# Side-chain choices in a minibinder against an archaeal Ssb-like protein

The target is an Ssb-like OB-fold protein from Archaea, of a family that binds single-stranded DNA.

Target sequence, possibly one domain of the protein: MKVKELREGMRKVNIDGTIKDLSEPKTVNLKSGERAKIVEAKFEDDSGSINLTLWDERGEEVKEGLKVRIENGYVNSFRGELRLNVGKYGKITILEK

The site is a stretch of β-strands and neighbouring loops. It presents aliphatic side chains (Val28, Leu30) and aromatic ones (Trp55, Tyr74, Phe78) among charged residues such as Glu34, Glu40, Arg83 and Lys88. The binder has 63 residues in three helices.

Starting binder sequence: NNPAENMTEEELELAYLYFMYLIHAGEAAAARRFLDMLDTPKYQEDIDKARRFLEELERELAQ

Predicted complex (target, then binder):
């Protein structure tokens, strides 16, 4: 599967790509009273790039430039912008370079 | 006070993204509480999508 094929609402996404533009972790105080940590990045392959969202300890599983495999990811959108997500039951595997 | 009426666009986006994370984690009760905070005239299409995802999860759990 390639990044350009991703569509809103997809689940159980299995895809390989490279982590680019990895952000610093940001602590978010949600108005629900919850406190969470978010890391954002670009997830890129030879077909394109998509925003990637990583919550809490998931952001610690990746580093700038790593090639990774995401399993059981999902795609959502907000304001028309697509995002790839790993989720609680998703898996990140480092594909060593 | 409706918390969502005082949220910036960034705060609303982060709230939406976390809501979807809860949905995909199967946390219906937590997601329901979170969705009630997103009751704002802004981004109604995104909020309506979020509500439909939650309703589907709630139906699956209630089987």
């Amino acid at each position: 599967m390639k990044v350009k094929e991703l569509r809103e609402g997809m689940r159980k996404v299995n895809i390989d790509g490279t982590i680019k533009d990895l952000s610093e972790p940001k602590t978010v105080n949600l108005k629900s009273g919850e406190r969470a940590k978010i890391v954002e990045a670009k997830f890129e392959d030879d077909s394109g790039s998509i925003n990637l969202t990583l919550w809490d300890e998931r952001g610690e599983e990746v580093k700038e430039g790593l090639k990774v495999r995401i399993e059981n990811g999902y795609v959502n959108s907000f304001r028309g912008e697509l995002r790839l997500n790993v989720g609680k039951y998703g898996k990140i595997t480092i594909l060593e370079k | 006070n409706n918390p969502a009426e005082n949220m910036t666009e960034e705060e609303l986006e982060l709230a939406y993204l976390y809501f979807m994370y809860l949905i995909h984690a199967g946390e219906a009760a937590a997601a329901r509480r979170f969705l009630d905070m997103l009751d704002t005239p802004k981004y109604q299409e995104d909020i309506d999508k979020a509500r439909r995802f939650l309703e589907e999860l709630e139906r699956e759990l209630a089987q």

All structures and binding effects here are predicted, and none is measured. Each round mutates the baseline, meaning the best binder so far.

## Round 1: Glu9Ile

Glu9Ile is probably indistinguishable from the baseline in predicted binding. Binder Glu9, in helix 1, forms a salt bridge with target Arg79, whereas isoleucine rests against target Phe78 and Arg79. The nonpolar contact may roughly repay the lost charge pair, and the baseline stays.

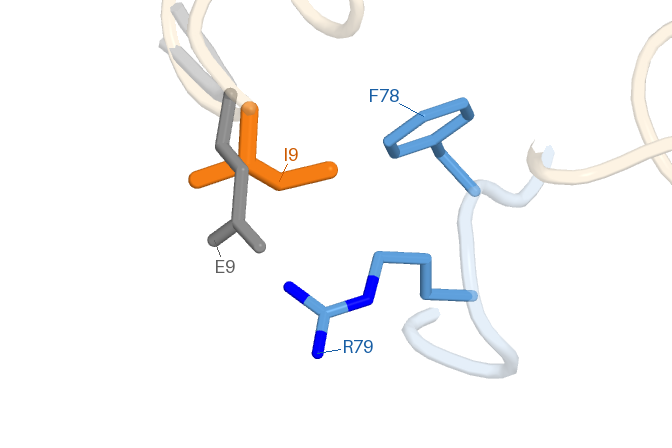
Glu9Ile beside target Phe78 and Arg79, with the old side chain gray, the new one orange and target residues blue. These views use one predicted model apiece and draw its polar contacts as dashes; a bond that most other predictions lack is treated as absent in the text.

## Round 2: Met7Tyr, Leu17Tyr, Tyr21Trp

In terms of predicted binding, Met7Tyr, Leu17Tyr and Tyr21Trp together are neither a gain nor a loss. Binder loop position 7 touches target Lys31 either way. In helix 1, Tyr17 adds a hydrogen bond to target Arg83 and reaches Asn76 and Phe78. Binder Trp21 leaves target Gly87 but makes a backbone hydrogen bond to Tyr74. The new contacts bring no net benefit, so nothing is kept.

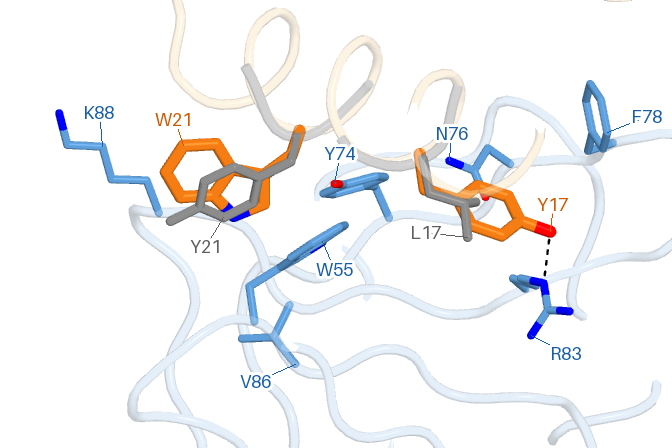
Tyr21Trp and Leu17Tyr among target Trp55, Tyr74, Asn76, Phe78 and Arg83.

## Round 3: Tyr21Trp

Predicted affinity after Tyr21Trp alone is about unchanged. The indole keeps tyrosine's contacts with target Trp55 and Lys88 and loses Gly87. Either aromatic ring seems able to cover this patch, and the binder retains Tyr21.

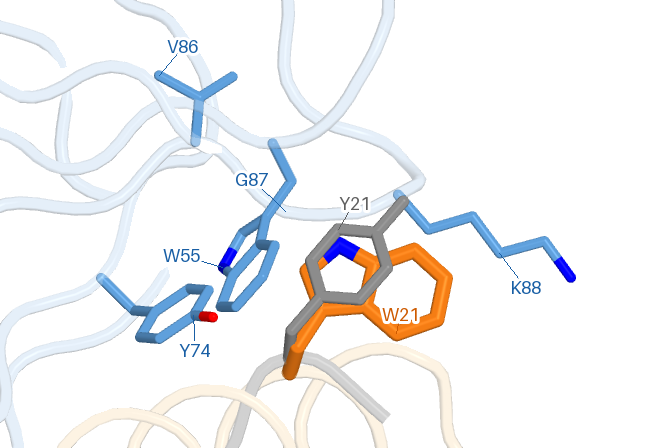
Tyr21Trp near target Trp55, Gly87 and Lys88.

## Round 4: Leu17Asp, Tyr21Val

The variant with Leu17Asp and Tyr21Val shows a large loss in computed affinity and is dropped. In the baseline, Leu17 lies against target Arg83, and binder Tyr21 covers target Trp55, Gly87 and Lys88. The variant cannot be placed reliably, so there are no new contacts to read. Shrinking two neighbours on one helix face may remove too much packing, but their effects cannot be separated.

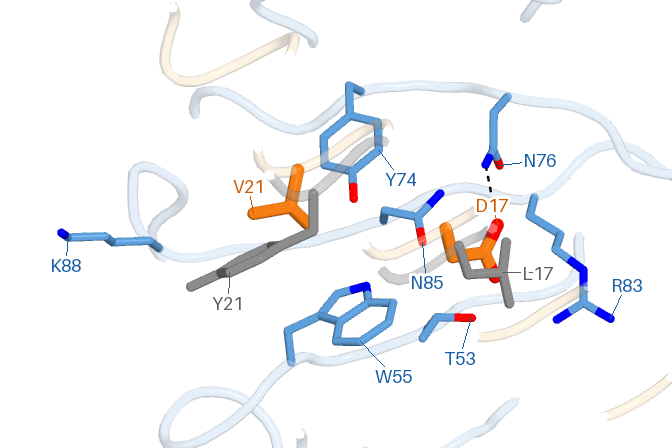
Leu17Asp and Tyr21Val with target Trp55, Asn76, Arg83 and Lys88.

## Round 5: Tyr18Leu, Lys42Glu

With Tyr18Leu and Lys42Glu, modelled binding worsens sharply, and the baseline stands. Binder Tyr18, in helix 1, spans target Leu30, Glu34, Ala36 and Trp55, while binder Lys42 sits in a loop with no lasting target contact. No dependable bound arrangement emerges. Losing the ring is a tempting explanation, but the charge reversal could also matter.

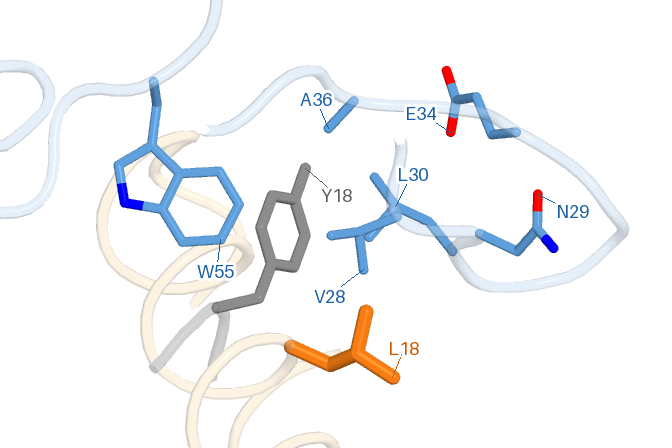
Tyr18Leu with target Leu30, Glu34, Ala36 and Trp55.

## Round 6: Glu11Tyr, Leu14Trp, Tyr43Trp

Glu11Tyr, Leu14Trp and Tyr43Trp are predicted to bind about as tightly as the baseline. In helix 1, the previously unengaged position 11 now meets target Asn29, Leu30 and Lys31, hydrogen bonding to the Lys31 backbone. Binder Trp14 adds target Glu40 to Val28 and Ile38, and binder loop residue Trp43 stays on target Phe78 and Arg79. The contacts do not explain why broader coverage gains nothing, and the set is not kept.

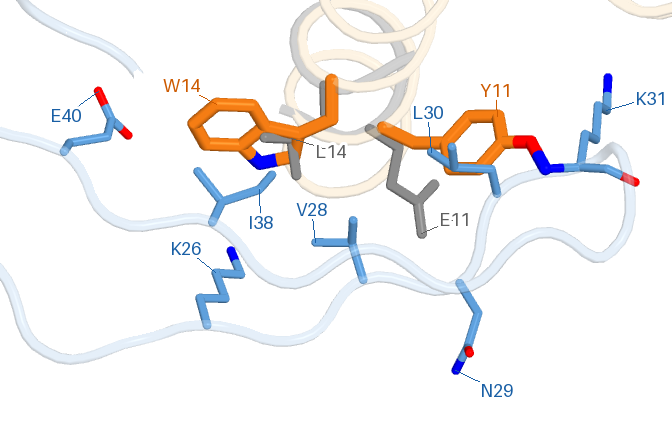
Leu14Trp and Glu11Tyr near target Val28, Asn29, Leu30, Lys31, Ile38 and Glu40.

## Round 7: Leu12Tyr, Glu13Arg, Phe53Arg

For predicted binding, the combination of Leu12Tyr, Glu13Arg and Phe53Arg is an improvement and becomes the baseline. In helix 1, Tyr12 settles against target Phe78, which leucine only grazes. Binder Arg13 also touches that ring and trades glutamate's salt bridge with target Arg83 for one with Glu40, although it sits near the target's positive Lys26 and Arg83.

Binder position 53, in helix 3, makes no persistent contact before or after. The added aromatic packing and new charge pair plausibly outweigh losses elsewhere, including binder Met20's contact with target Asn76, but no mutation is isolated.

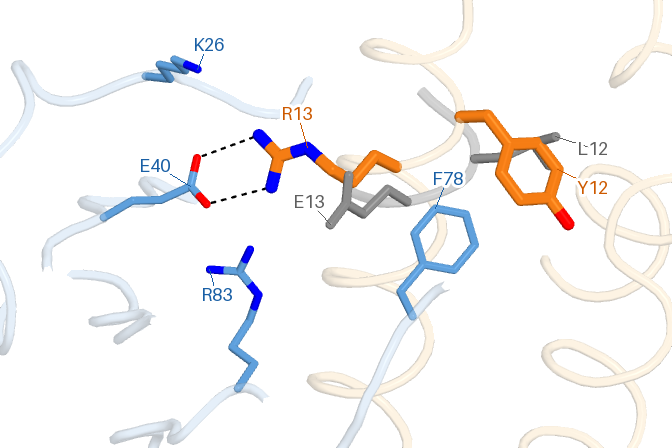
Glu13Arg and Leu12Tyr with target Lys26, Glu40, Phe78 and Arg83.

## Round 8: Met20Trp

Predicted affinity after Met20Trp is greatly improved, and the mutation is carried forward. Methionine at this helix 1 position only brushes target Tyr74 and Asn76, while tryptophan lies against Asn76. Nearby, binder Tyr21 gains a backbone hydrogen bond to target Tyr74 and contact with Lys88, and binder His24 meets target Arg11. Hydrogen bonds to target Ser77 and Tyr89 are lost, but the broad, rigid indole seems to seat this end of the helix better.

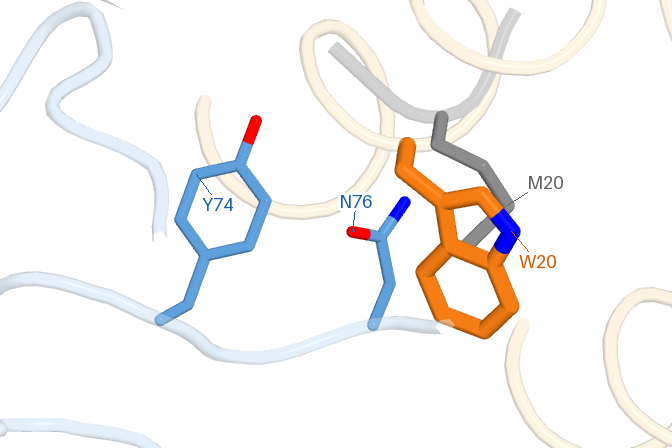
Met20Trp beside target Tyr74 and Asn76.

## Round 9: Tyr21Leu, Phe34Tyr

The variant with Tyr21Leu and Phe34Tyr loses computed affinity and is set aside. Binder Leu21 retains only target Trp55, giving up Gly87, Lys88 and hydrogen bonds to Asp56 and Tyr74. In helix 2, Tyr34 adds hydrogen bonds to target Ser32 and Glu34. These apparently cannot make up for the missing ring and hydroxyl at position 21.

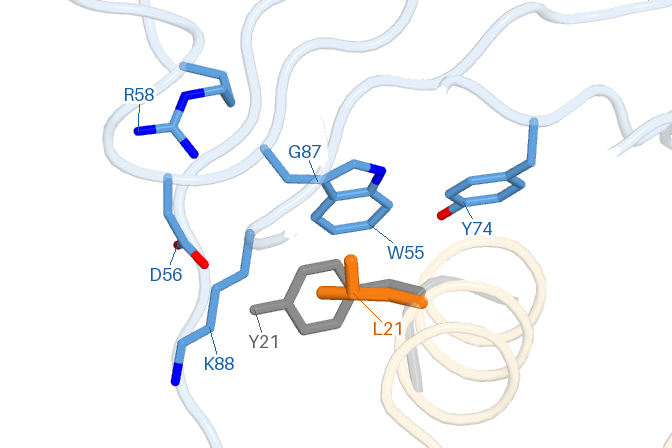
Tyr21Leu among target Trp55, Asp56, Tyr74, Gly87 and Lys88.

## Round 10: Tyr18Leu, Phe34Val

With Tyr18Leu and Phe34Val, modelled binding improves, and both enter the baseline. Binder Leu18 keeps target Leu30, Glu34 and Trp55 and exchanges Ala36 for Val28. Binder Val34 keeps target Leu30 and Glu34 but leaves Ser32. Meanwhile, binder Ala15 reaches target Leu30, and binder Tyr21 settles against target Ala36 and Asp56.

Smaller hydrophobic side chains may let the surfaces fit more closely. Tyr18Leu is also part of the large predicted loss in round 5, so its value seems to depend on the accompanying sequence.

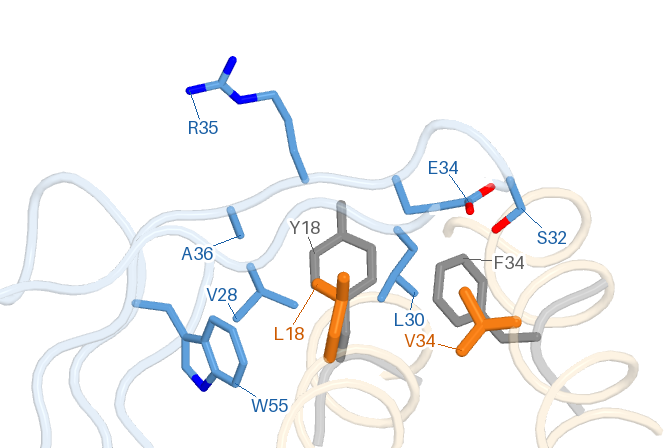
Tyr18Leu and Phe34Val with target Val28, Leu30, Glu34 and Trp55.

## Round 11: Leu18Lys

Leu18Lys is predicted to be looser than the baseline, so leucine stays. Lysine still lies along target Leu30, Glu34 and Trp55, swaps Val28 for Ala36 and hydrogen bonds to the Arg35 backbone. However, binder Tyr21 loses packing with target Ala36 and Asp56 and a hydrogen bond to Arg58. Placing a charge in this largely nonpolar patch may cost more than the new bond returns.

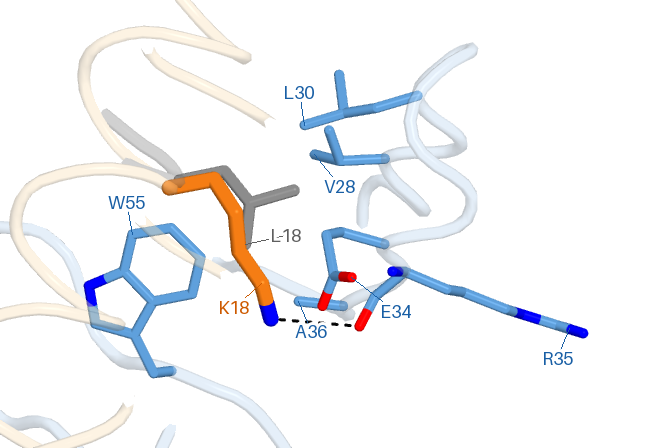
Leu18Lys near target Val28, Leu30, Glu34, Arg35 and Trp55.

## Round 12: Ala15Leu, Lys49Phe

In terms of predicted binding, Ala15Leu with Lys49Phe is a large step backward and is discarded. Despite its size, binder Leu15 only skims target Val28 and Leu30, and binder Leu14 loses target Val28, which suggests crowding along helix 1. In helix 3, Phe49 forfeits lysine's salt bridge with target Glu8 and hardly reaches that residue. Either change could contribute.

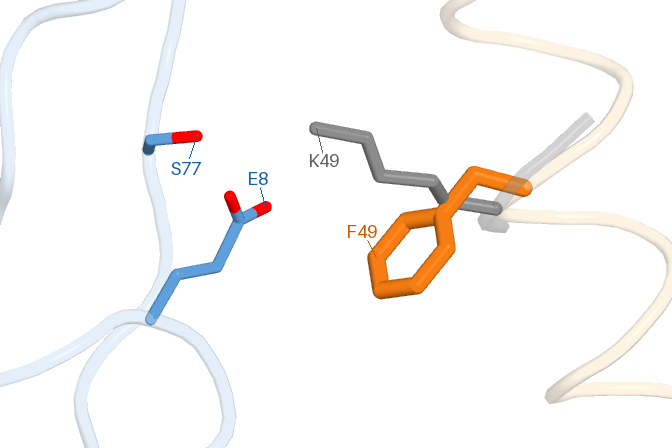
Lys49Phe beside target Glu8 and Ser77.

## Round 13: Ala15Ile, Met37Ser

Expected affinity after Ala15Ile and Met37Ser is reduced, and neither is kept. Binder Ile15 still touches target Leu30, but Ser37, in helix 2, replaces methionine's contact there with a hydrogen bond to the target Lys31 backbone. Binder Leu17 loses target Trp55, and binder Leu18 loses target Val28 and Glu34. The branched isoleucine may displace the helix, or serine may leave too little nonpolar cover.

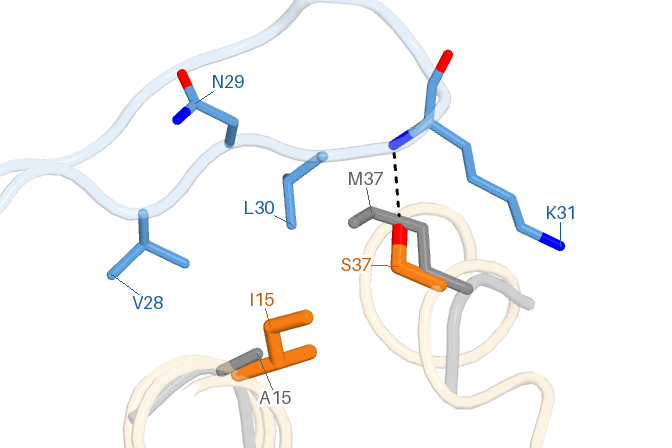
Met37Ser and Ala15Ile near target Leu30 and Lys31, with the old binder laid onto the new pose.

## Round 14: Arg13Tyr, Arg33Lys, Asp46Tyr

The variant with Arg13Tyr, Arg33Lys and Asp46Tyr shows a loss in predicted affinity and is dropped. Binder Tyr13 hydrogen bonds to target Arg83 and removes a like-charge approach, but sacrifices the salt bridge to target Glu40. Lys33 in helix 2 preserves the pairing with target Glu34, and Tyr46 in helix 3 preserves contacts with target Phe78 and Arg79. Position 13 is therefore a reasonable suspect, though binder Trp20 also slips off target Asn76.

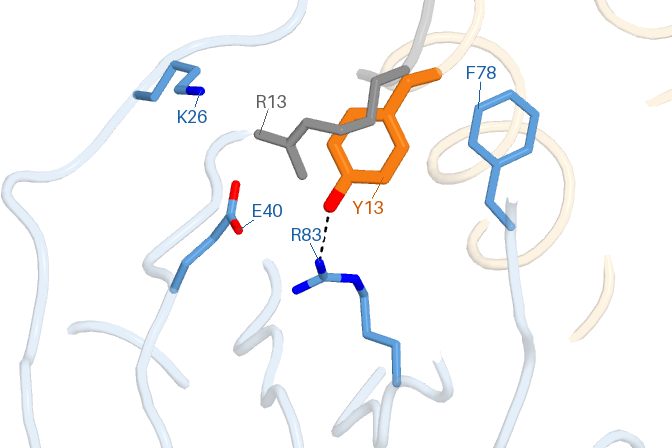
Arg13Tyr with target Lys26, Glu40, Phe78 and Arg83.

## Round 15: Leu17Gln, Leu18Asp

With Leu17Gln and Leu18Asp, computed binding worsens greatly, leaving the baseline in place. Binder Gln17 retains target Trp55 and Arg83 and adds hydrogen bonds to Glu40 and Thr53. Binder Asp18 holds only target Leu30, losing Val28, Glu34 and Trp55. A short carboxylate facing nonpolar residues and a glutamate is the likelier problem.

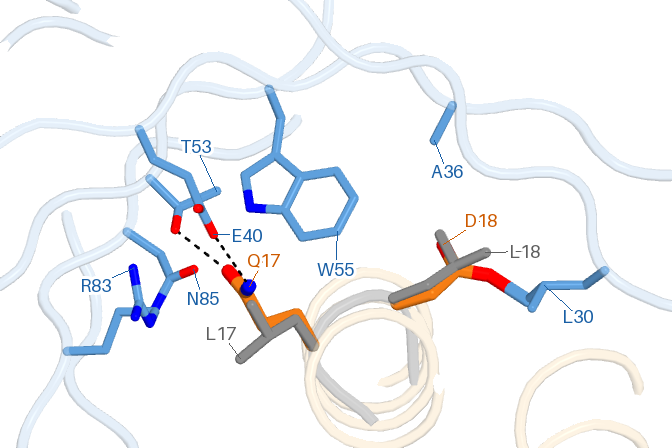
Leu17Gln and Leu18Asp among target Leu30, Glu40, Thr53, Trp55 and Arg83.

## Round 16: Met37Phe

Met37Phe comes out as probably looser than the baseline in the prediction, so methionine stays. The ring meets target Lys31 instead of Leu30, and binder Ala30 loses target Glu34. A flexible methionine may follow this surface better than a rigid ring, and a new salt bridge from binder Glu27 to target Lys88 does not appear to compensate.

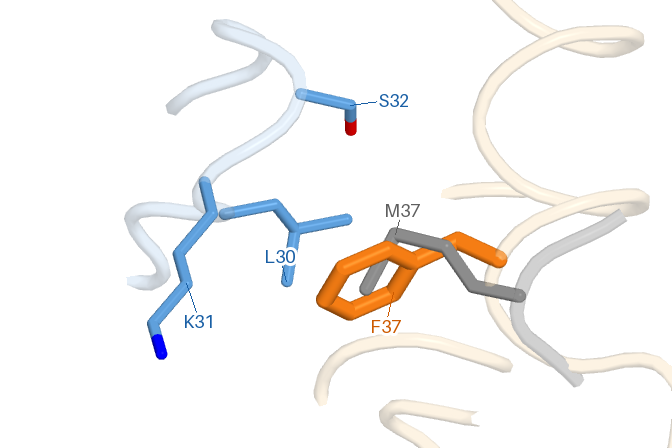
Met37Phe beside target Leu30, Lys31 and Ser32.

## Round 17: Leu17Asp, Asp46Glu

For modelled binding, Leu17Asp with Asp46Glu is an improvement, and both are carried forward. Binder Asp17 stays against target Trp55 while forming a salt bridge with Arg83 and a hydrogen bond to Asn76, at the price of approaching Glu40. Binder Glu46 keeps aspartate's contact with target Phe78 and its hydrogen bond to the Arg79 backbone.

The new polar partners at position 17 offer the clearest explanation, though the mutations are not tested separately. Unlike in round 4, Asp17 here accompanies an intact binder Tyr21, in a background that also differs elsewhere.

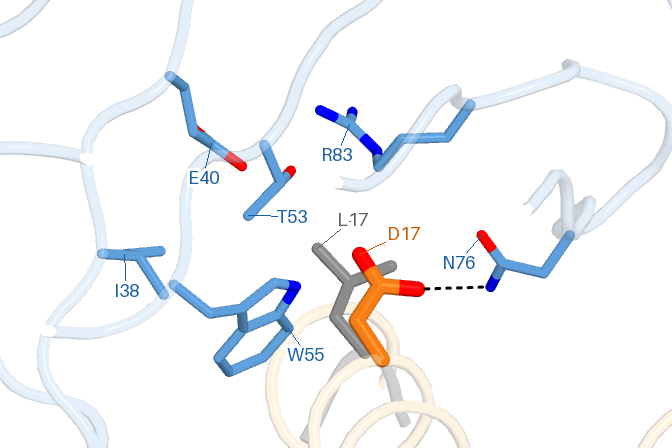
Leu17Asp with target Glu40, Trp55, Asn76 and Arg83.

## Round 18: Tyr16Ala, Leu18Gln, Tyr43His

Predicted affinity after Tyr16Ala, Leu18Gln and Tyr43His is sharply reduced, and the set is rejected. In the baseline, both tyrosines touch target Phe78, and binder Leu18 sits among target Val28, Leu30 and Trp55. The variant gives no trustworthy complex to inspect, but it may weaken both hydrophobic patches at once.

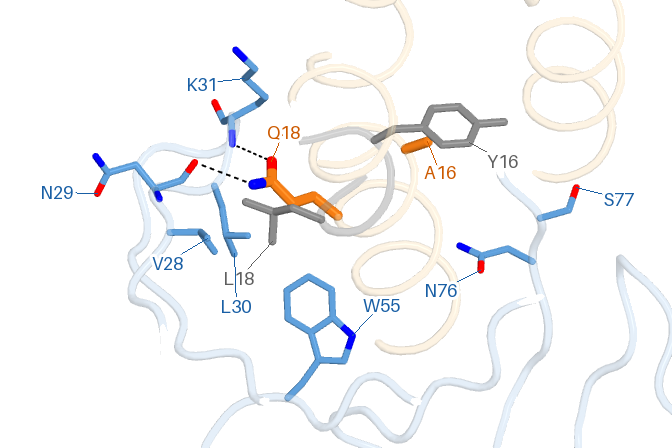
Leu18Gln and Tyr16Ala with target Val28, Leu30, Trp55, Asn76 and Ser77.

## Round 19: Glu10Arg, Arg13Lys, Leu18Met

The variant with Glu10Arg, Arg13Lys and Leu18Met loses computed affinity and is not kept. In helix 1, Arg10 takes over the salt bridge to target Glu40 but approaches the positive Lys26. Binder Lys13 pairs with target Glu81 instead, remaining near Arg83. Binder Met18 adds target Arg35 and Ala36, while binder Tyr21 loses its hydrogen bond to target Arg58. These mixed changes point to no clear cause.

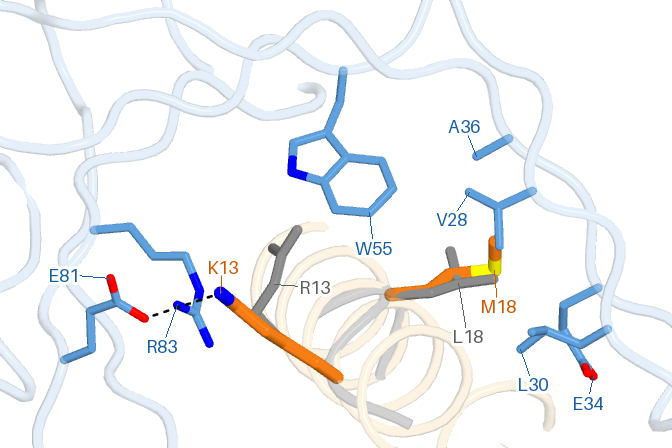
Leu18Met and Arg13Lys near target Val28, Leu30, Trp55, Glu81 and Arg83.

## The best design and what the target wants

The round 17 design is the best of the series, with far better predicted binding than the start. It carries Leu12Tyr, Glu13Arg, Leu17Asp, Tyr18Leu, Met20Trp, Phe34Val, Asp46Glu and Phe53Arg.

Final binder sequence: NNPAENMTEEEYRLAYDLFWYLIHAGEAAAARRVLDMLDTPKYQEEIDKARRRLEELERELAQ

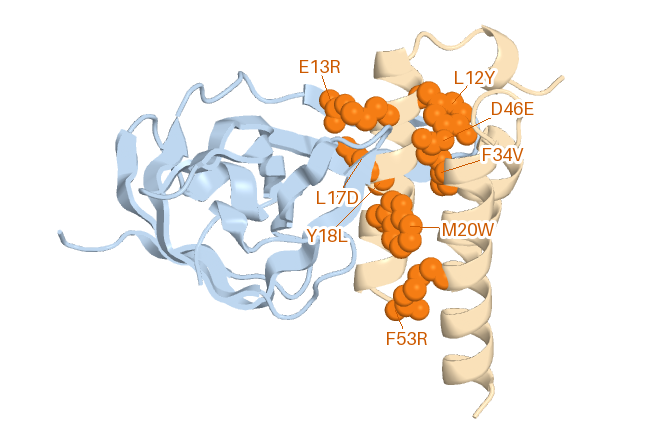
The final complex, with the target pale blue, the binder pale orange and side chains that differ from the start as orange spheres.

The predictions favor an interface carried mainly by helix 1. The clearest preference is tryptophan at binder position 20, against target Asn76. Beside it, position 21 suits an aromatic ring over target Trp55 and Lys88, with tyrosine also supplying hydrogen bonds. Binder tyrosines 12, 16 and 43 surround target Phe78.

Around target Leu30, the predictions favor modest nonpolar side chains: binder Ala15, Leu18, Val34 and Met37. Charges are favored where they have partners, with binder Arg13, Asp17 and Lys49 facing target Glu40, Arg83 and Glu8, respectively.

They disfavor lysine at binder position 18 and phenylalanine at 37. Less certainly, because the mutations come in combinations, they also argue against aspartate or glutamine at 18, extra bulk at 15, aliphatic residues at 21, and replacing Arg13 or Lys49. Here, variants that gain hydrogen bonds while giving up hydrophobic fit generally have weaker predicted binding.